Designing a minibinder against a DsrE family protein from Kosmotoga

Our target is a DsrE family protein from Kosmotoga, and the sequence shown may be just one domain of it.

Target sequence: MKKVVIILSTGEEEKLITGLMFAVNAIKYHWFEDVKIFLFGPAEMRVTKSERPRKLLKEIENLGGFATACKFLSDRNNISEYLIHIGLKVDYVGEPISELINNEYIPMVF

The binder is a minibinder of 84 residues, and this is where it starts.

Starting binder sequence: NPPETFAQLAARAEVQARRARATGSDDDKDRFWLPVIEINKIASSITQDEAALVRRIAALYLPPGGTDPLLERVLASIEAQARQ

Predicted starting complex, target first:
């Protein structure tokens, strides 16, 4: 089975929901050997503005997964503490994403 | 839609602090946190008295004698940014 890294970048609610639903189903139904999930872009701010993405992030957590948000963007926008509160990890993501791709993770960007 | 004013955000935060304290539910906790985060985004435009009000509102959210290190970081950020 393949390994996937899902990068949620979009600030558009419906596209973000699509990516999160894909991640939920991929974990729930074991579509991949591993699923890594990152919020890297306007998606971080969209999460603070819309309940539907937050509910999907809670579902990922209930399935034993987690998402990591970009610390540079979340600190710059003063939302890091809230993102941690709702169960996300907050860290620098550029090197971790690059390492995953170099370790044969297939990137999917939403 | 126009952004919420400090007064609107603080009023929502107070109502939601009391509700979250009463129910303990994750949804009510989110409803409290969100206006506080929005206040943090505008904290450079609020007064020290307004920042002190936010801390009093947060005390309604916390259980007696309880702490929340993440919330404390946000409250400190608001106070540090507030106008002199």
């Amino acid at each position: 089975m393949k390994k996937v890294v899902i990068i949620l970048s979009t600030g558009e609610e419906e596209k973000l929901i699509t990516g999160l639903m894909f991640a939920v189903n991929a974990i729930k139904y074991h579509w991949f050997e591993d699923v890594k999930i990152f919020l890297f872009g306007p998606a971080e701010m969209r999460v603070t503005k819309s309940e539907r993405p937050r509910k999907l992030l809670k579902e990922i957590e209930n399935l034993g997964g987690f998402a990591t948000a970009c610390k540079f963007l979340s600190d710059r926008n003063n939302i890091s503490e809230y993102l941690i509160h709702i169960g996300l990890k907050v860290d620098y993501v550029g090197e971790p994403i690059s390492e995953l791709i170099n370790n044969e993770y297939i990137p999917m960007v939403f | 839609n126009p952004p919420e004013t400090f007064a609107q955000l603080a009023a929502r935060a107070e109502v939601q602090a009391r509700r979250a304290r009463a129910t303990g539910s994750d949804d009510d906790k989110d409803r409290f946190w969100l206006p506080v985060i929005e206040i943090n985004k505008i904290a450079s435009s609020i007064t020290q008295d307004e920042a002190a009000l936010v801390r009093r509102i947060a005390a309604l959210y916390l259980p007696p004698g309880g702490t929340d290190p993440l919330l404390e970081r946000v409250l400190a950020s608001i106070e540090a940014q507030a106008r002199q």

Where do the two meet? The starting binder reaches the target with its second and fourth helices. On the target, Thr48, Glu51, Glu81, Tyr82, Ile84 and His85 lie in helices, while Lys49 lies in a loop. The site therefore mixes acidic, basic and aromatic groups. From helix 2 of the binder, Trp33 covers Glu81, Tyr82 and His85, Leu34 rests against Thr48 and Tyr82, and Ile37 meets Tyr82. From helix 4, Leu70 covers Glu81, Ile84 and His85, Val74 touches Glu81, and Arg73 forms a salt bridge with Glu81. Two pairings look awkward: binder Asp27 sits near target Glu51, and binder Lys41 near target Lys49, like charge beside like.

Everything here, structures and outcomes alike, is computed from modelled complexes judged at their interface, not measured in a laboratory.

Each design makes one replacement in the current lead, and a design that improves on it becomes the new lead.

1. Is valine in place of Lys29, on binder helix 2, an upgrade over the current lead for binding? Prediction: no, it's a sideways move, and the current lead stays. Lys29 only grazes target His85, and Val29 does the same. A charge that makes no firm contact probably costs little to remove.

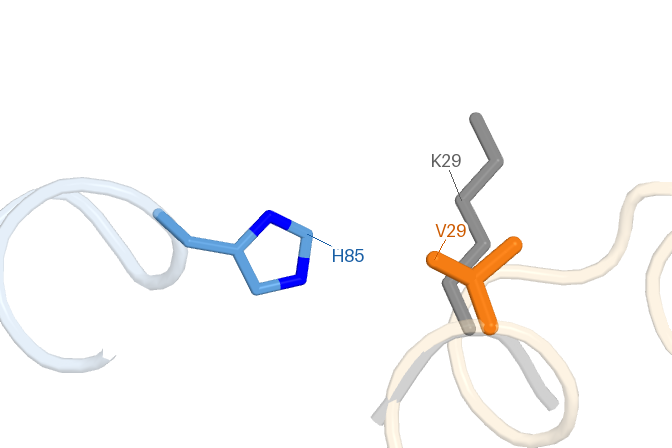
Valine in place of binder Lys29, near target His85, with the old side chain gray, the new one orange and the target blue. Throughout, dashed lines are the polar contacts of just the one model drawn; the text follows the consensus of the predictions, so the two can differ.

2. Categorise aspartate in place of Gln81, on binder helix 4: affinity-enhancing, affinity-reducing or affinity-neutral? Prediction: affinity-neutral, so the current lead stays. Gln81 has only a light touch on target Asn78, and Asp81 has no steady contact at all. The close approach of binder Asp27 to target Glu51 also disappears, yet the ranking hardly moves. This position seems to sit at the margin of the interface.

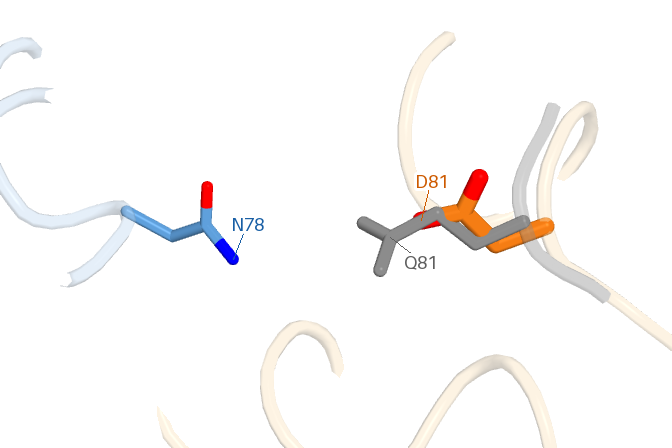
Aspartate in place of binder Gln81, with target Asn78.

3. We must decide which designs to keep, so should arginine in place of Asn40, on binder helix 2, bind the target worse than the current lead? Prediction: no, it should bind better, and it becomes the current lead. Asn40 merely brushes target Asn78. Arg40 lies against Asn78 and forms a salt bridge with target Glu81. A long, positive side chain likely suits this acidic neighbour.

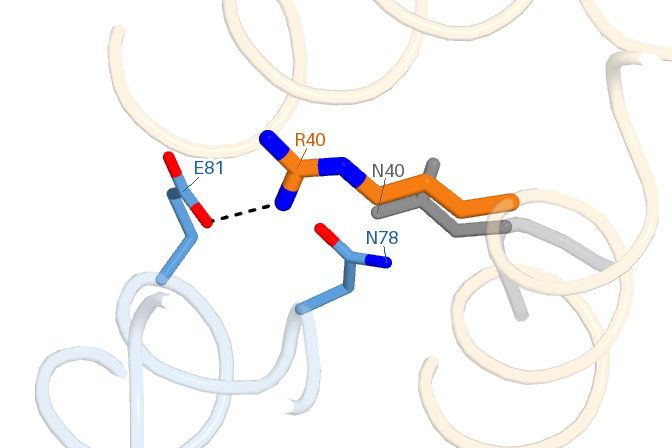
Arginine in place of binder Asn40, with target Asn78 and Glu81.

4. Does methionine in place of Ile37, on binder helix 2, disrupt the binder's association with the target? Prediction: yes, association is disrupted, and the current lead stays. Both side chains rest on target Tyr82, but with Met37 the neighbouring binder Leu34 no longer reaches target Thr48. Methionine is more flexible than isoleucine, which may leave this apolar patch less firmly held.

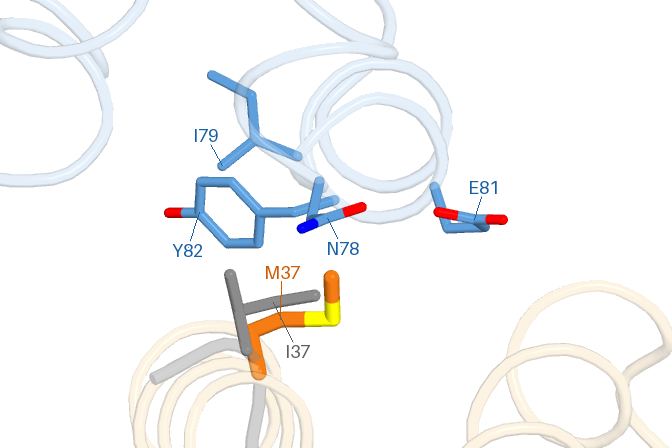
Methionine in place of binder Ile37, with target Asn78, Ile79, Glu81 and Tyr82.

5. Would you expect tyrosine in place of Lys41, on binder helix 2, to destabilise the complex? Prediction: yes, the complex is likely destabilised, and the current lead stays. Lys41 lightly touches target Met45, Asn77 and Ile79, and Tyr41 keeps only the first two. Elsewhere binder Glu38 gains a salt bridge with target Lys49, while binder Arg31 loses one with target Glu51. The bulky ring appears to find no firm contact of its own here.

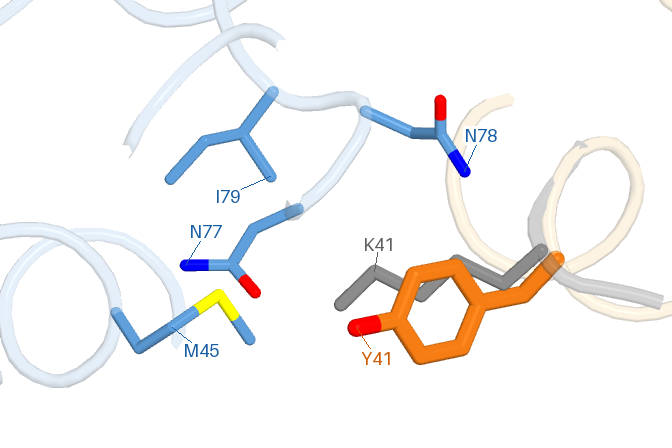
Tyrosine in place of binder Lys41, with target Met45, Asn77, Asn78 and Ile79.

6. Is tyrosine in place of Trp33, on binder helix 2, an upgrade over the current lead for binding? Prediction: no, it's a downgrade, and a large one, so the current lead stays. Trp33 spans target Glu81, Tyr82 and His85. With Tyr33 the model cannot settle on a reliable placement, so no new contacts can be read. The smaller ring probably cannot replace tryptophan's broad surface.

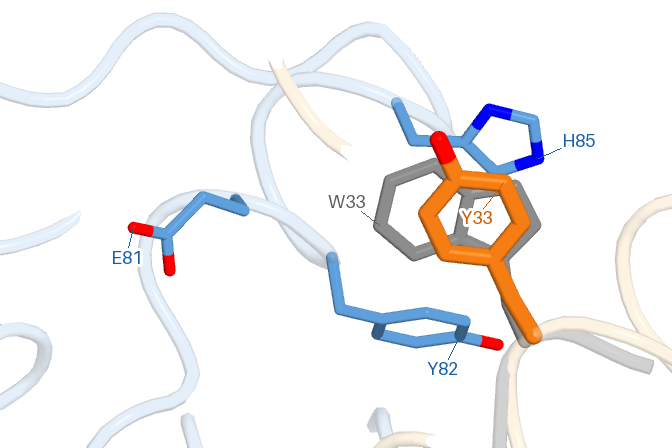
Tyrosine in place of binder Trp33, with target Glu81, Tyr82 and His85.

7. Categorise valine in place of Ile37, on binder helix 2: affinity-enhancing, affinity-reducing or affinity-neutral? Prediction: affinity-neutral, and the current lead stays. Val37 still lies against target Tyr82, as Ile37 does. Valine is shorter but also apolar and fairly rigid, which may be why it is tolerated where the more flexible methionine is not.

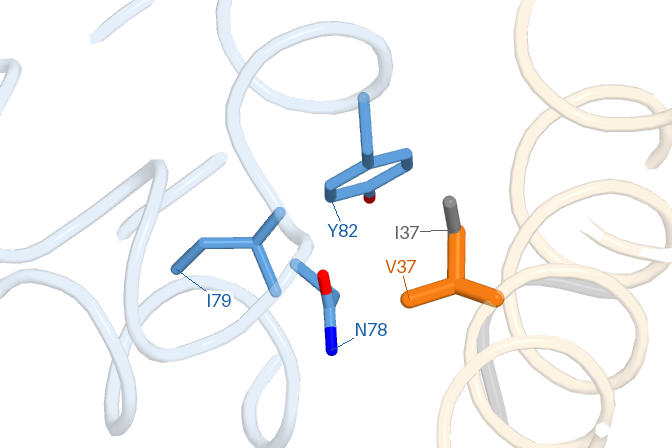
Valine in place of binder Ile37, with target Asn78, Ile79 and Tyr82.

8. Should we keep histidine in place of Trp33, on binder helix 2, or is it expected to bind the target worse than the current lead? Prediction: worse than the reference, by a wide margin, so the current lead stays. Once again the contacts with target Glu81, Tyr82 and His85 are at stake, and once again no dependable arrangement emerges. Histidine is smaller and more polar than tryptophan, so it likely covers this surface poorly.

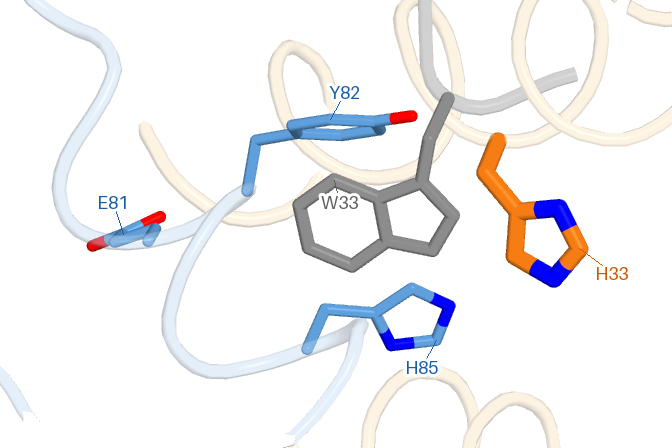
Histidine in place of binder Trp33, with target Glu81, Tyr82 and His85.

9. Does glutamate in place of Leu70, on binder helix 4, disrupt the association? Prediction: yes, association is disrupted, and the current lead stays. Leu70 covers target Glu81, Ile84 and His85, whereas Glu70 keeps the first two and loses His85. Placing a negative charge against target Glu81 is probably unfavourable, and an apolar side chain has been given up to do it.

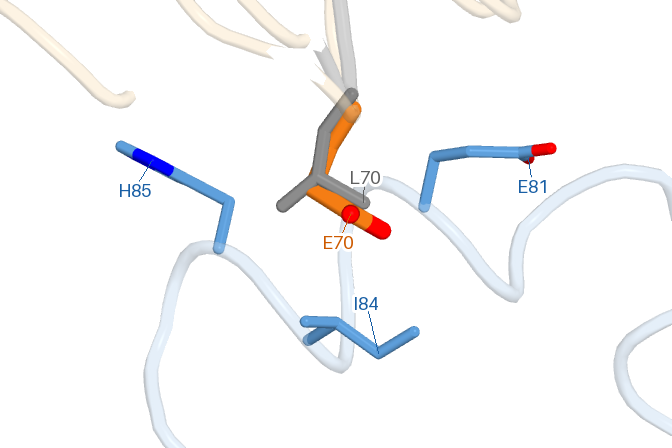
Glutamate in place of binder Leu70, with target Glu81, Ile84 and His85.

10. Would you expect glutamine in place of Lys41, on binder helix 2, to destabilise the complex? Prediction: no, the complex is likely stabilised, and this design becomes the current lead, with Arg40 retained. Where Lys41 makes only light contacts, the Gln41 side chain hydrogen-bonds to the backbone of target Asn77. Binder Asp30 also gains a hydrogen bond to target Tyr82, though binder Arg31 loses its salt bridge with target Glu51. A neutral, polar side chain seems to suit this spot.

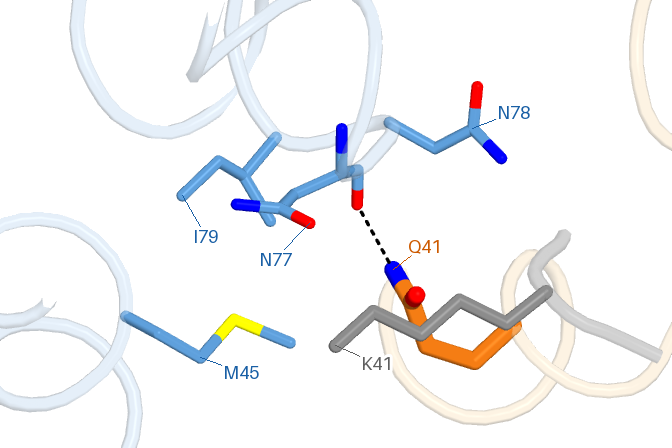
Glutamine in place of binder Lys41, with target Met45, Asn77, Asn78 and Ile79.

11. Is tryptophan in place of Asp30, on binder helix 2, an upgrade over the current lead for binding? Prediction: no, it's a downgrade, and a severe one, so the current lead stays. Asp30 forms a salt bridge with target Arg54 and both touches and hydrogen-bonds to target Tyr82. With Trp30 the predicted complex has no trustworthy arrangement. Tryptophan carries no charge to answer Arg54, which likely contributes to the loss.

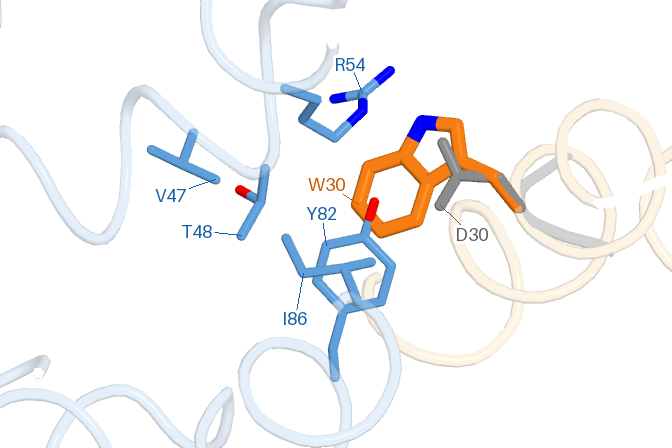
Tryptophan in place of binder Asp30, laid onto the earlier design's pose, with target Val47, Thr48, Arg54, Tyr82 and Ile86.

12. Categorise methionine in place of Arg73, on binder helix 4: affinity-enhancing, affinity-reducing or affinity-neutral? Prediction: affinity-reducing, and the current lead stays. Met73 still rests on target Glu81, but the salt bridge that Arg73 makes there is gone. Contact without a matching charge is probably a poor exchange beside an acidic residue.

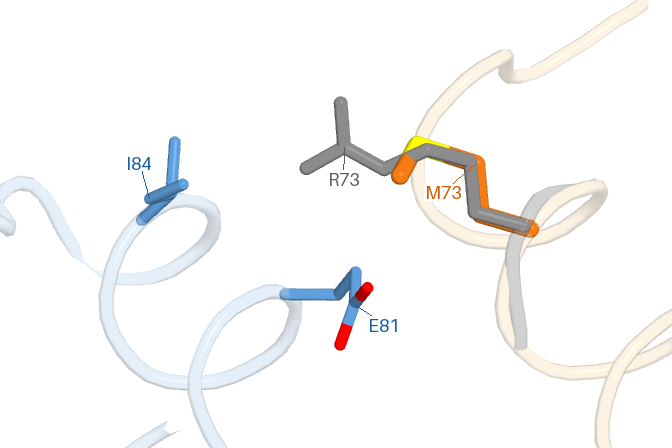
Methionine in place of binder Arg73, with target Glu81 and Ile84.

13. If we keep only the stronger designs, is tyrosine in place of Arg40, on binder helix 2, expected to bind the target worse than the current lead? Prediction: yes, far worse than the reference, so the current lead stays. Arg40 lies on target Asn78, its side chain hydrogen-bonds to that residue's backbone, and it forms a salt bridge with target Glu81. With Tyr40 no credible binding arrangement appears. Losing the positive charge likely matters.

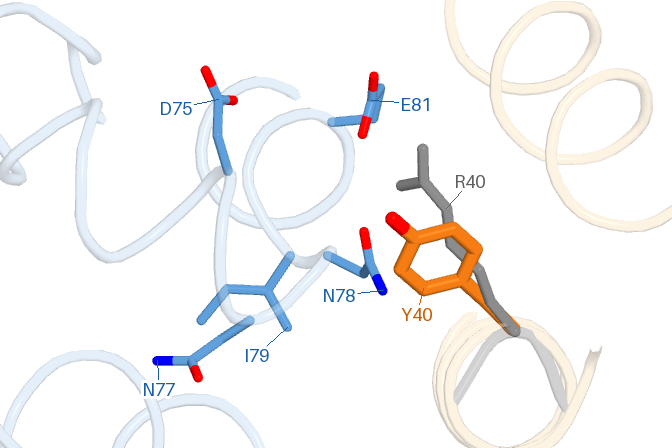
Tyrosine in place of binder Arg40, laid onto the earlier design's pose, with target Asp75, Asn77, Asn78, Ile79 and Glu81.

14. Does valine in place of Leu70, on binder helix 4, disrupt the association? Prediction: yes, association is disrupted, and the current lead stays. Val70 keeps target Glu81 and Ile84 but no longer reaches His85. On helix 2, binder Leu34 also loses target Thr48. Valine is apolar but smaller than leucine, so it probably fills the space less well.

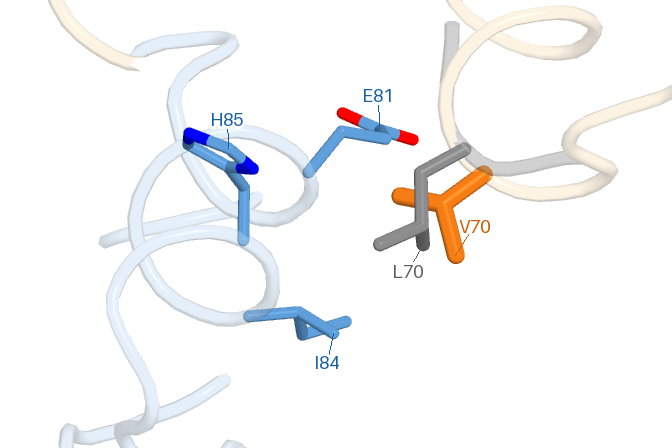
Valine in place of binder Leu70, with target Glu81, Ile84 and His85.

15. Would you expect phenylalanine in place of Leu34, on binder helix 2, to destabilise the complex? Prediction: no, the complex is likely stabilised, and this design becomes the current lead, with Arg40 and Gln41 retained. Leu34 covers target Thr48 and Tyr82, and Phe34 adds Lys49 and Ser50. Nearby, binder Asp26 exchanges a salt bridge with target Lys58 for one with Arg54, Asp27 also pairs with Arg54, and Asp30 now packs against Glu51 instead of Tyr82. The larger apolar ring likely covers more of the surface.

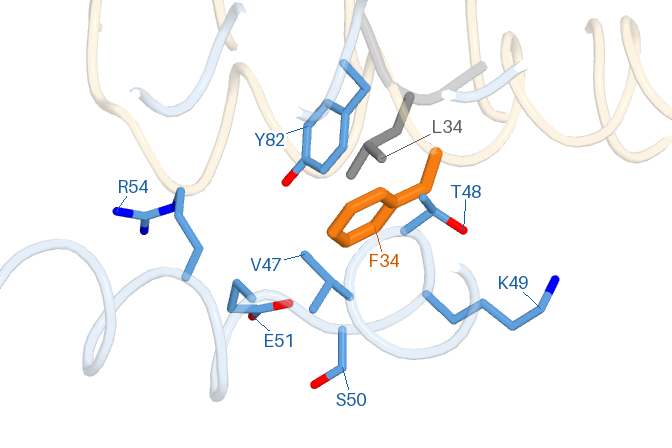
Phenylalanine in place of binder Leu34, with target Val47, Thr48, Lys49, Ser50, Glu51, Arg54 and Tyr82.

16. Is tyrosine in place of Phe34, on binder helix 2, an upgrade over the current lead for binding? Prediction: no, it's a downgrade, and a large one, so the current lead stays. Tyr34 touches target Thr48, Glu51 and Tyr82 and hydrogen-bonds to Tyr82, but it leaves Lys49 and Ser50. Binder Asp30 gains a hydrogen bond to target His85. Against that, salt bridges from binder Asp26 to target Arg54 and from binder Asp27 to target Lys55 are lost, though Asp27 also moves away from Glu51. The added polar hydroxyl may fit poorly where a purely apolar ring does well.

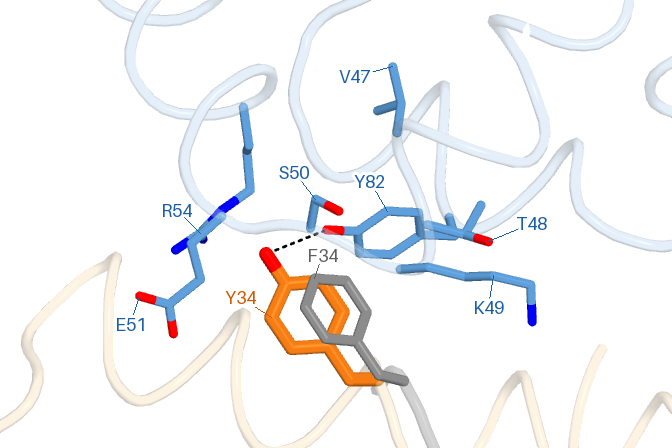
Tyrosine in place of binder Phe34, with target Val47, Thr48, Lys49, Ser50, Glu51, Arg54 and Tyr82.

17. Categorise proline in place of Leu70, on binder helix 4: affinity-enhancing, affinity-reducing or affinity-neutral? Prediction: affinity-reducing, strongly so, and the current lead stays. Pro70 touches only target Glu81, losing Ile84 and His85, and binder Arg73 loses its salt bridge with Glu81. Proline generally fits badly within a helix, which may explain why the damage reaches a neighbour.

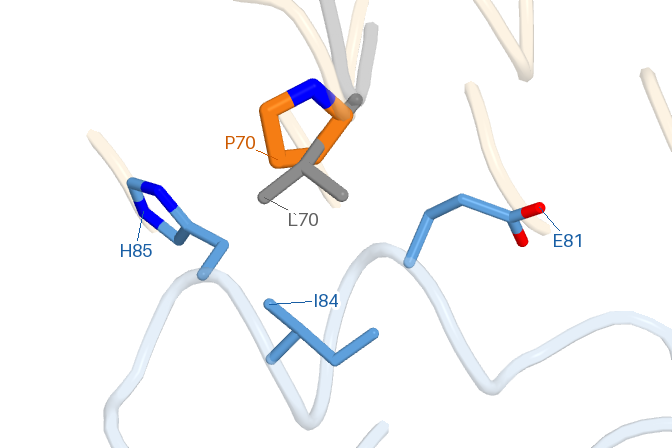
Proline in place of binder Leu70, with target Glu81, Ile84 and His85.

18. Should we set aside glutamate in place of Asp27, on binder helix 2, because it binds the target worse than the current lead? Prediction: yes, worse than the reference, so the current lead stays. Asp27 forms salt bridges with target Arg54 and Lys55 despite sitting near Glu51. Glu27 loses both and only skims Glu51, while binder Asp30 no longer packs there. The charge is unchanged, so the longer side chain is the likely problem.

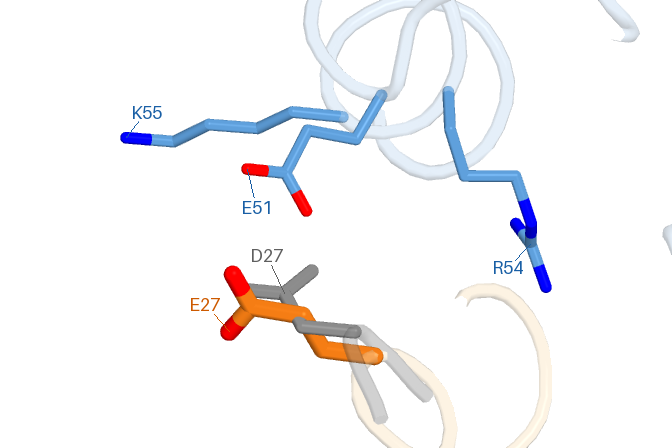
Glutamate in place of binder Asp27, with target Glu51, Arg54 and Lys55.

19. Does lysine in place of Arg40, on binder helix 2, disrupt the association? Prediction: yes, association is disrupted, and the current lead stays. Yet Lys40 keeps every listed contact: it lies on target Asn78, hydrogen-bonds to that residue's backbone and forms a salt bridge with target Glu81. The contacts do not explain the drop.

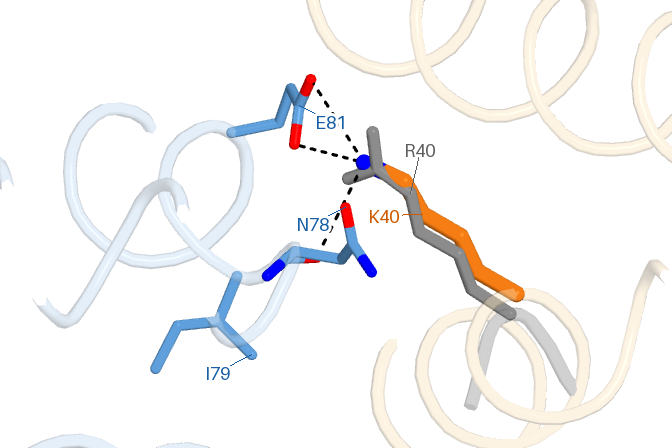
Lysine in place of binder Arg40, with target Asn78, Ile79 and Glu81.

The best design overall is thus the one carrying Phe34, Arg40 and Gln41, and it is predicted to bind far better than the starting binder.

Final binder sequence: NPPETFAQLAARAEVQARRARATGSDDDKDRFWFPVIEIRQIASSITQDEAALVRRIAALYLPPGGTDPLLERVLASIEAQARQ

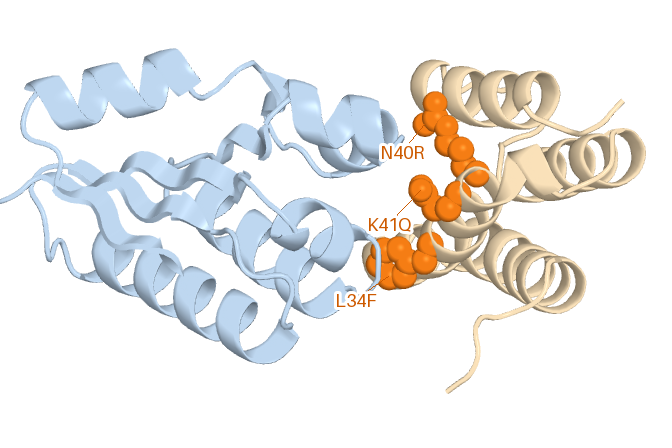
The whole final complex, target pale blue and binder pale orange, with the side chains that differ from the start shown as orange spheres.

What, then, does this target want from a binder? The predictions favor broad, apolar cover from helix 2, with charges placed to match. Position 33 favors tryptophan over the smaller tyrosine or histidine. Position 34 favors phenylalanine over leucine, and both over tyrosine. Position 37 accepts isoleucine or valine, but not methionine as readily.

Around that core, aspartate suits positions 27 and 30, facing target Arg54; a longer acid at 27 or a tryptophan at 30 is disfavored. Position 40 favors arginine near target Glu81, with lysine weaker for reasons the contacts leave open and tyrosine much weaker. Position 41 favors glutamine, which can reach the backbone of target Asn77, over lysine or tyrosine.

On helix 4, position 70 favors leucine over valine, glutamate and especially proline, and position 73 favors arginine over methionine. Positions 29 and 81 tolerate the single change tried at each. Avoid, then, shrinking the large apolar contacts, adding negative charge beside Glu81, or giving up a well-paired charge. Because neighbouring contacts often shift along with a replacement, these reasons remain inferences.